# Side-chain replacements in a nanobody designed against a Streptomyces phosphopantetheine-binding protein

Target, a phosphopantetheine-binding protein from Streptomyces (possibly one domain of it): MDSAFIDLLRRQLRVETTTEITADTSLRDLGMDSMRSIELLFGVEEAYDITLPDSDLNETTFATPGNLWRAVTAQLPQGSVAP

Starting binder, a nanobody (VHH): EVQLVESGGGLVQPGGSLRLSCAASGRTFSDLNFAWYRQAPGKGRELVAGILSFGFAYYADSVKGRFTISRDNAKNTLYLQMNSLRPEDTAVYYCAAVDSSVRGFPYLTPEGWDYWGQGTLVTVSS

Structure prediction before any mutation:
Amino acid sequence: MDSAFIDLLRRQLRVETTTEITADTSLRDLGMDSMRSIELLFGVEEAYDITLPDSDLNETTFATPGNLWRAVTAQLPQGSVAP
Amino acid sequence: EVQLVESGGGLVQPGGSLRLSCAASGRTFSDLNFAWYRQAPGKGRELVAGILSFGFAYYADSVKGRFTISRDNAKNTLYLQMNSLRPEDTAVYYCAAVDSSVRGFPYLTPEGWDYWGQGTLVTVSS
């Protein structure tokens, strides 16, 4: 998981930089709810210039940073690396 | 080219329930994302709930836990189940739609939706 992706999660969820975020962290424990999930979805789509397929638009995808990152990376162009 | 028709509004006592329906025609229903908005007299339209094409739903804080948005692709119908109604829920309720290929933060504002119904009045009063 890119550090830029983790920084995006911190900004969108308004989480302090001292809070540990790993691939297995529960996003609900960080304050995720249905409105924040839609905000995060559009935040990552804008940041990476991607569109997540409908099959990834479910509660499992937004349960952890790892699940969301896998969905994001599946949509990235070949050879593209986020800053 | 999308037509939306709301129904199910009416007068209900506080604590009561209503289910609103929105029948959609003109385009493939499964290709649309939907929302319910409401407008109290003298106020702008405010988001109530939205639902994406796969059933991914989101809610305004004021209705979370009381309202449930759903879609029935077989019947081309969007629903809003409203429970534990309060006087402040009194408004004209509108369904709205946009092609699911349209993405981004516009789903959180009235300007992001291309198609609107005419509205159905919900009055919550003793």

The site is mostly helical. On the target, the hydrophobic side chains of M35, I38 and F42 lie among acidic residues, including D33, E39, E45 and D54. The nanobody meets this surface with CDR2, CDR3 and part of its framework. Numbering is sequential along each chain, not an antibody scheme.

All structures and outcomes are computed predictions, and none has been tested by experiment. Each mutant of the binder is built on, and compared with, the best design so far, called the baseline.

## CDR3 and CDR2 around target F42 and D54

Y107->L replaces a CDR3 tyrosine that rests against target F42. The mutant is expected to be a stronger binder and becomes the baseline. L107 keeps that contact and binder L108 joins it, while binder F105 reaches target E46 and framework D61 forms a salt bridge with target R36. Binder L52 loses its contact with target I38. The smaller leucine may let CDR3 settle more closely around the phenylalanine ring.

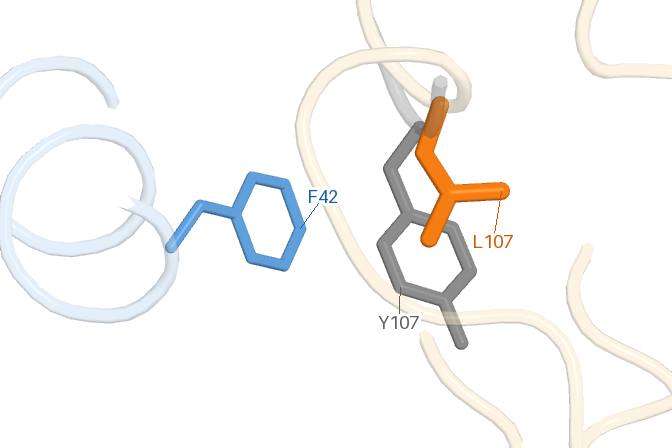
Y107->L beside target F42, with the old side chain in gray, the new one in orange and the target in blue. The close-ups each come from a single predicted structure, whose polar contacts are dashed; the discussion ignores those that don't recur across predictions.

F54->W/L108->W alters a CDR2 residue lying on target D54 and L57 and a CDR3 residue lying on target F42. Predicted binding is far weaker, and the nanobody can no longer be placed reliably. One or both indole rings may be too large for the available space.

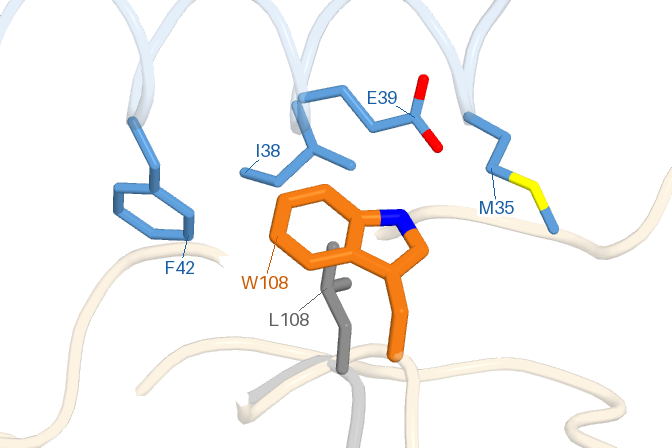
L108->W near target M35, I38, E39 and F42.

R103->M/F105->S changes two CDR3 residues. R103 touches target F42, forms salt bridges with target E45 and D54, and hydrogen-bonds to the backbone of target L52; F105 covers target F42, G43 and E46. A much weaker binder is expected, with no well-defined complex. The pair removes both a complementary charge and an aromatic surface, and either loss could be responsible.

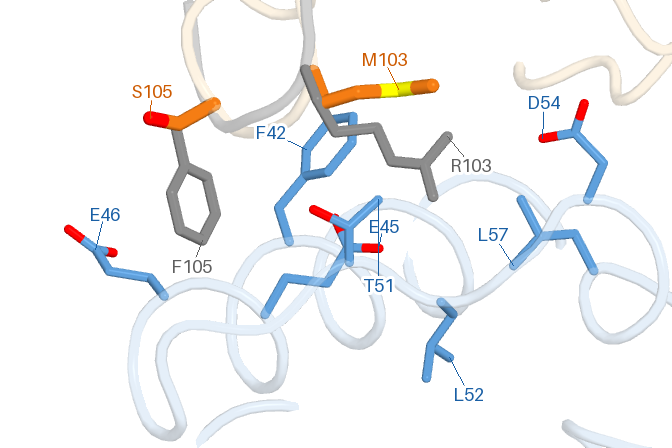
R103->M/F105->S laid onto the baseline pose, near target F42, E45, E46, L52 and D54.

In F54->N/Y59->I, the outgoing phenylalanine contacts target D54 and L57, and the tyrosine, also in CDR2, makes a backbone hydrogen bond to target S34. This mutant is predicted to bind more strongly, and both replacements are carried forward. N54 keeps the packing and adds hydrogen bonds to the backbone of target D54 and L57, while I59 preserves the main-chain bond. Binder F56 gains contacts with target S37 and F62, and framework K64 packs against target D33. A smaller residue at 54 may fit better, although the two replacements are not separated.

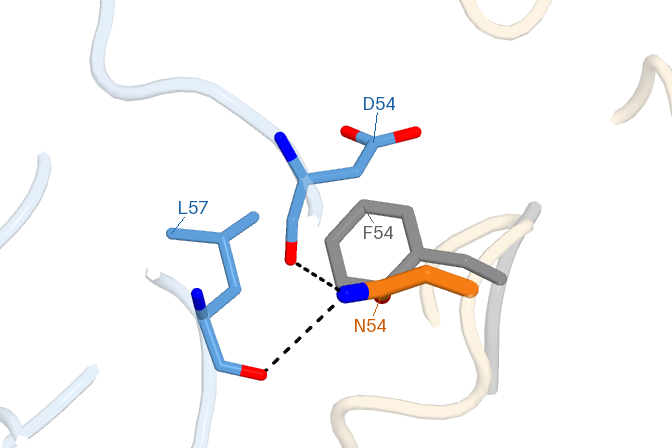
F54->N beside target D54 and L57.

## Packing along the target helix

Y58->I/L107->I replaces the CDR2 tyrosine spanning target S34, M35 and I38, together with the leucine on target F42. The expected result is a far weaker binder whose position on the target is uncertain. Isoleucine branches close to the backbone and may reproduce neither the tyrosine's flat face nor the leucine's shape.

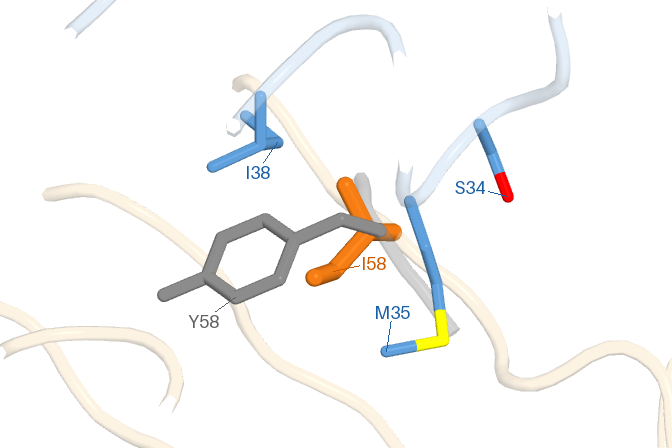
Y58->I near target S34, M35 and I38.

G104->W/F105->Y changes a CDR3 glycine that grazes target F42 and the adjacent phenylalanine on target F42, G43 and E46. Binding is predicted to weaken sharply, and no reliable arrangement emerges. Tryptophan in place of glycine is the more drastic change and could crowd the helix or distort the loop.

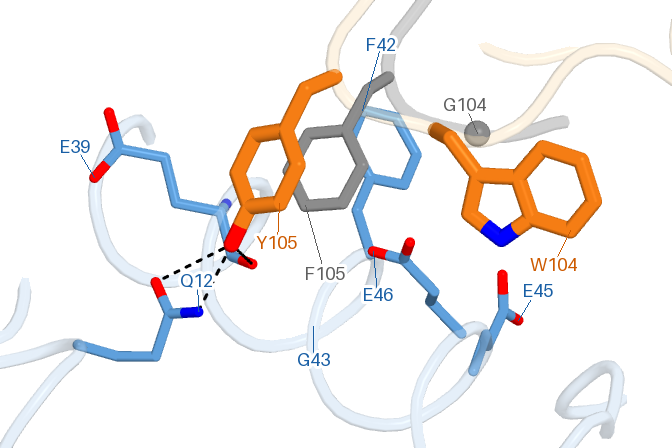
G104->W/F105->Y near target Q12, E39, F42, G43, E45 and E46.

F56->M/F105->Y combines the same tyrosine with a replacement of CDR2 F56, which touches target S37, I38, L57, N58 and F62. Expected binding is essentially unchanged, so the baseline stays. M56 contacts target S37, I38, L41 and F62. Y105 retains the ring's packing and hydrogen-bonds to target Q12 and the backbone of target E39 and G43. Its accommodation here points to W104 as the likelier problem in the preceding mutant.

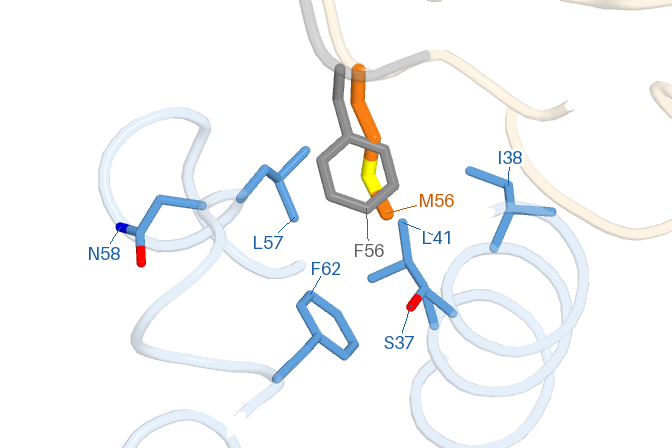
F56->M among target S37, I38, L41, L57, N58 and F62.

L52->V shortens the binder's CDR2 leucine that sits against target I38. The mutant is expected to be a weaker binder. V52 only brushes target L57, and binder F56 loses target S37. Valine is probably too short to reach the helix as leucine does.

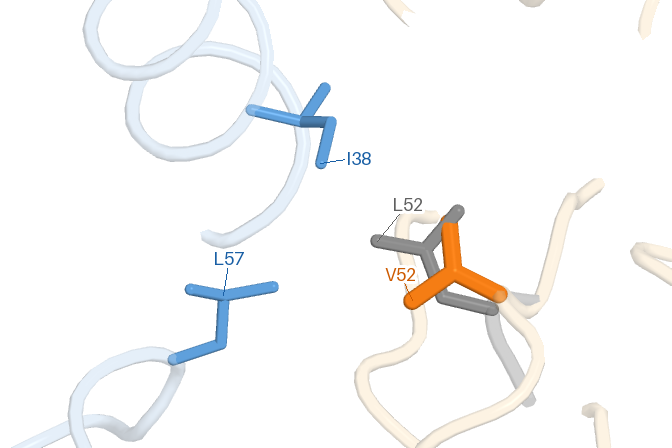
Binder L52->V near target I38 and L57.

N54->K/Y58->Q exchanges the asparagine bonded to the backbone of target D54 and L57 and the tyrosine over target S34, M35 and I38. Predicted affinity falls greatly, with no dependable model of the complex. A positive charge near acidic residues does not suffice here, and polar glutamine may be a poor cover for the hydrophobic patch under the ring.

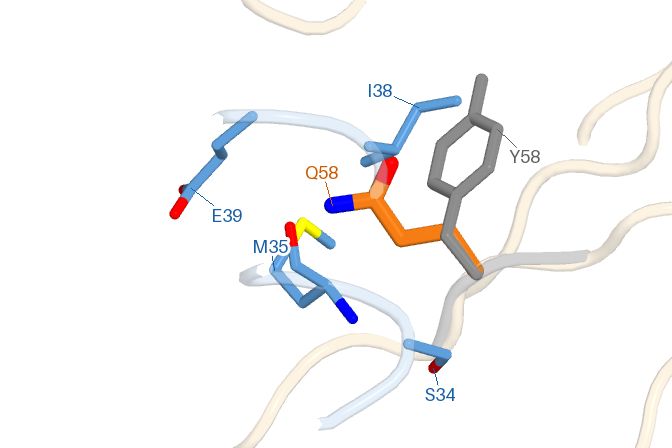
Y58->Q laid onto the baseline pose, near target S34, M35, I38 and E39.

G55->D/L108->F involves a CDR2 glycine with no consistent target contact and a leucine on target F42. A far weaker binder is predicted, and its orientation is unresolved. Aspartate could strain the loop or be repelled by the acidic surface. Alternatively, position 108 may not accept an aromatic ring, which would also fit the tryptophan mutant.

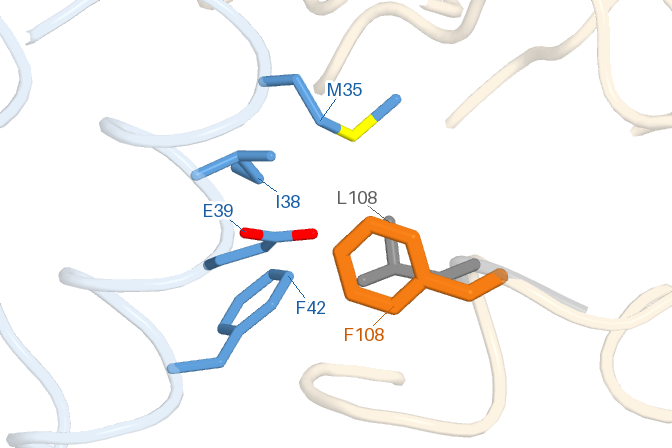
L108->F near target M35, I38, E39 and F42.

L52->M/G104->L replaces the binder leucine on target I38 and the glycine at the edge of target F42. This mutant is expected to bind much more weakly and has no trustworthy placement. Bulk at 104 is again a plausible cause, though methionine may contribute.

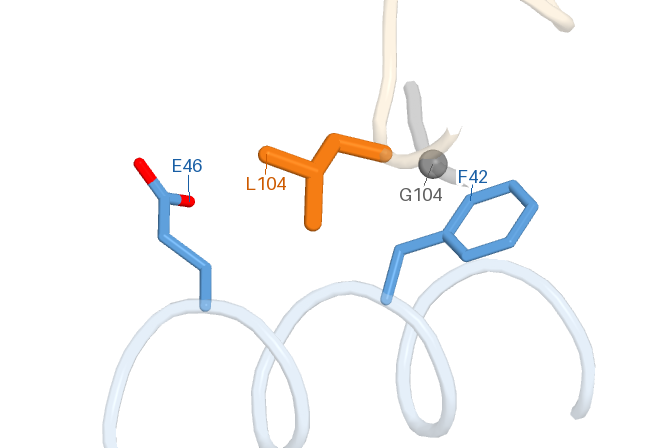
G104->L near target F42 and E46.

G104->A adds just a methyl group to that glycine beside target F42. The prediction is weaker binding. A104 still only skims the ring, so the contacts do not explain the loss. Since all three mutants at 104 fare worse, the loop may need glycine's small size or backbone freedom.

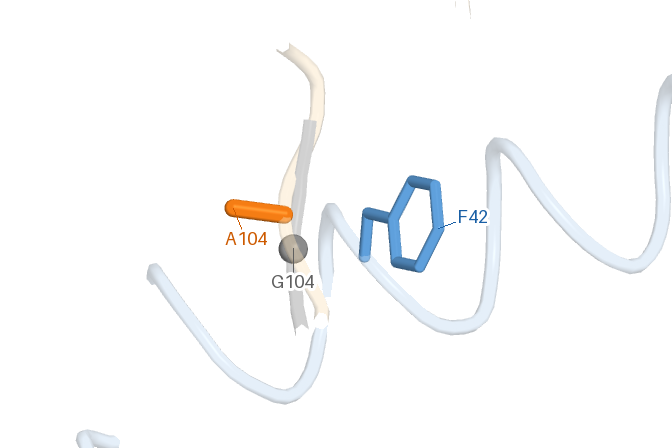
G104->A beside target F42.

F56->M, now alone, replaces the ring that contacts target S37, I38, L57, N58 and F62. It is expected to give a stronger binder and enters the baseline. M56 gives up target N58, keeps the other contacts and adds target L41, suggesting that a flexible chain follows this largely hydrophobic surface better than a rigid ring. By comparison, F105->Y appears to cancel this gain in the earlier pair, despite its hydrogen bonds.

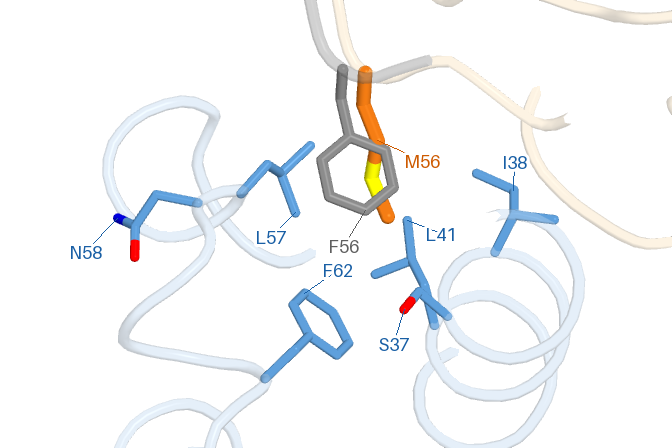
F56->M with target S37, I38, L41, L57, N58 and F62.

## The acidic flank and the hydrophobic center

N54->R/R103->Y moves an arginine from CDR3 to CDR2. In this baseline, N54 lies against target D54 and L57, while R103 pairs with target E45 and bonds to the backbone of target L52. The mutant is predicted to be a far weaker binder. Yet R54 takes over both of those interactions, adds a salt bridge to target D54 and touches target L57, and binder L52 gains target F42. Y103 hardly reaches target E45. The contacts do not readily explain the loss, but CDR3 may need an anchor of its own.

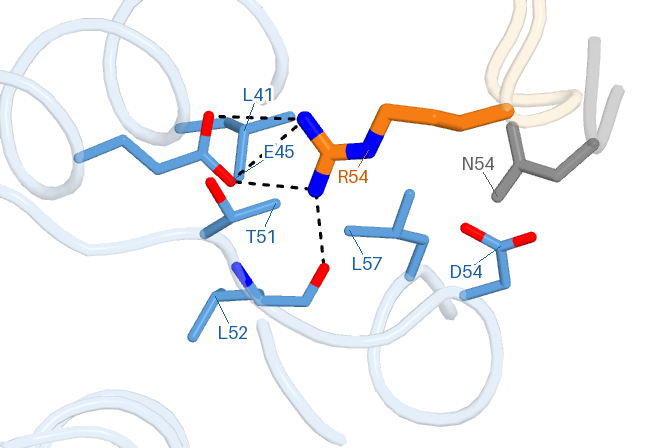
N54->R near target L41, E45, T51, L52, D54 and L57.

Y58->K puts lysine in place of the ring lying on target M35 and I38. Much weaker binding is expected, and the complex becomes ill-defined. This single replacement shows that position 58 matters in the predictions, probably because a flexible, charged chain substitutes poorly for aromatic packing.

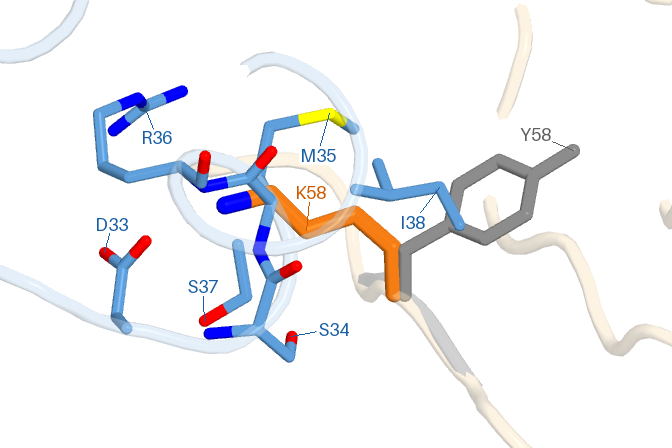
Y58->K laid onto the baseline pose, near target D33 through I38.

Y58->E/R103->Y replaces that same ring and the arginine that engages target E45 and the backbone of target L52. Modelled binding is far weaker, without a credible docking arrangement. Both replacements make the binder more negative against an acidic site, which may compound the loss of the ring.

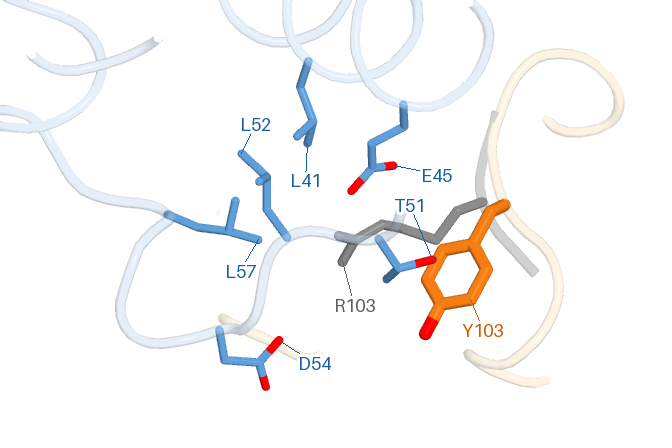
R103->Y laid onto the baseline pose, near target L41, E45, T51, L52, D54 and L57.

L52->W enlarges the binder leucine next to target I38. The mutant is expected to be a much weaker binder. W52 reaches target I38, L41, F42 and L57, but binder N54 loses target D54 and L57, and binder M56 loses target S37. The indole seems to gain its contacts by displacing the rest of CDR2.

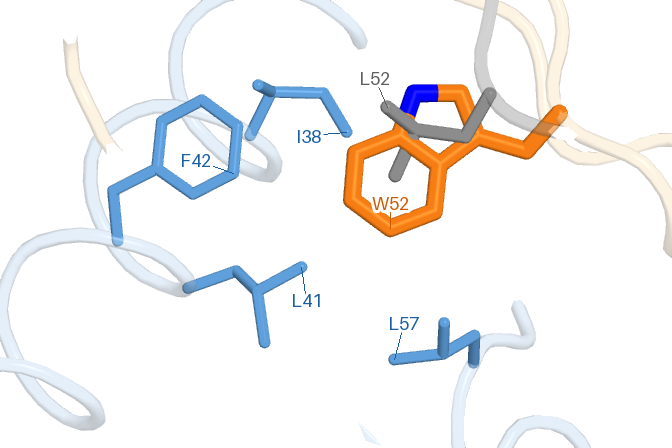
Binder L52->W among target I38, L41, F42 and L57.

L107->Y restores the starting tyrosine where leucine contacts target F42. Predicted binding drops steeply. Y107 still touches that ring and binder N54 gains a hydrogen bond to the backbone of target L57, but packing is lost between binder M56 and target L41 and between framework K64 and target D33. The larger side chain may shift the whole nanobody, consistent with the first mutant.

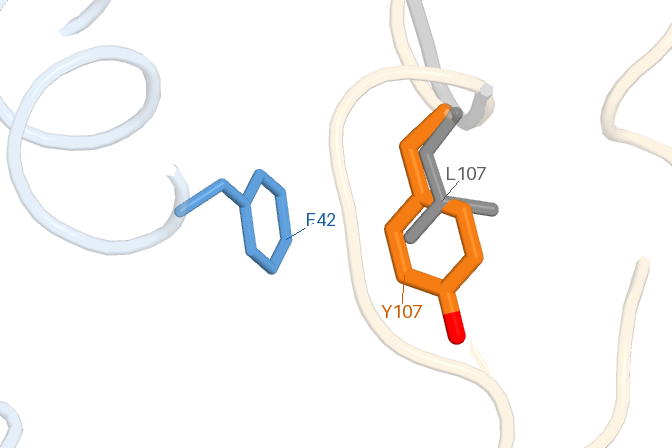
L107->Y beside target F42.

N54->A/I59->S shrinks the residue against target D54 and L57 and the one whose backbone bonds to target S34. A stronger binder is expected, and both replacements are kept. A54 and S59 make the same contacts as their predecessors, so the gain has no evident structural explanation and cannot be assigned to either. Side-chain hydrogen bonding at 54 appears dispensable.

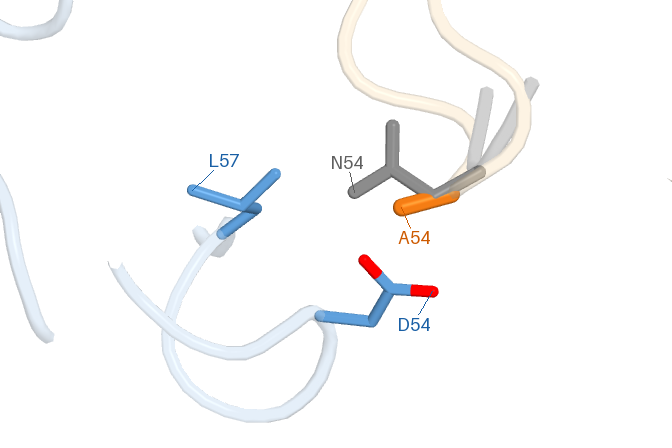
N54->A beside target D54 and L57.

## The interface as a whole

The best design carries F54->A/F56->M/Y59->S/Y107->L. Its interface is modelled with confidence, and it is expected to be a far stronger binder than the starting nanobody.

Its sequence: EVQLVESGGGLVQPGGSLRLSCAASGRTFSDLNFAWYRQAPGKGRELVAGILSAGMAYSADSVKGRFTISRDNAKNTLYLQMNSLRPEDTAVYYCAAVDSSVRGFPLLTPEGWDYWGQGTLVTVSS

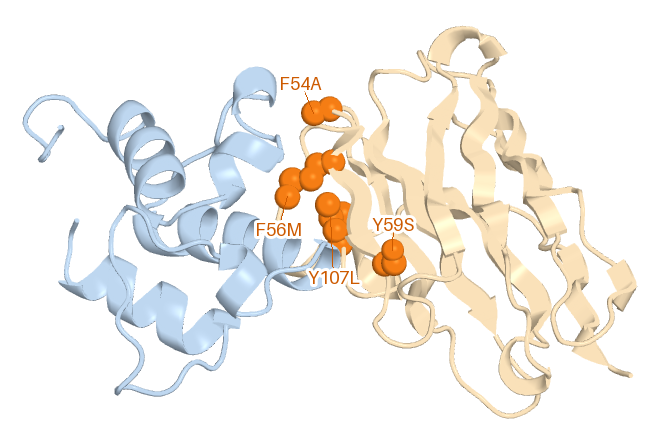
The final complex, with the target in pale blue, the binder in pale orange and side chains that differ from the start as orange spheres.

The predictions favor closely fitted hydrophobic packing over target M35, I38, L41 and F42. In CDR2, this means a medium-sized leucine at 52, a flexible methionine at 56 and the tyrosine ring at 58. In CDR3, F105, L107 and L108 surround target F42, with glycine retained at 104. Complementary charges line the edges: binder R103 pairs with target E45, framework K64 with target D33, and framework D61 with target R36, although D61 also lies near the like charge of target D33. Small residues suit binder positions 54 and 59, the latter bonding through its backbone.

The predictions disfavor valine or tryptophan at binder position 52, loss of the ring at 58, a side chain at 104 and tyrosine at 107. Evidence from paired replacements also argues against removing R103 or the ring at 105, and against aromatic residues at 108. Extra contacts at one position do not by themselves predict stronger binding, particularly when neighboring residues lose theirs.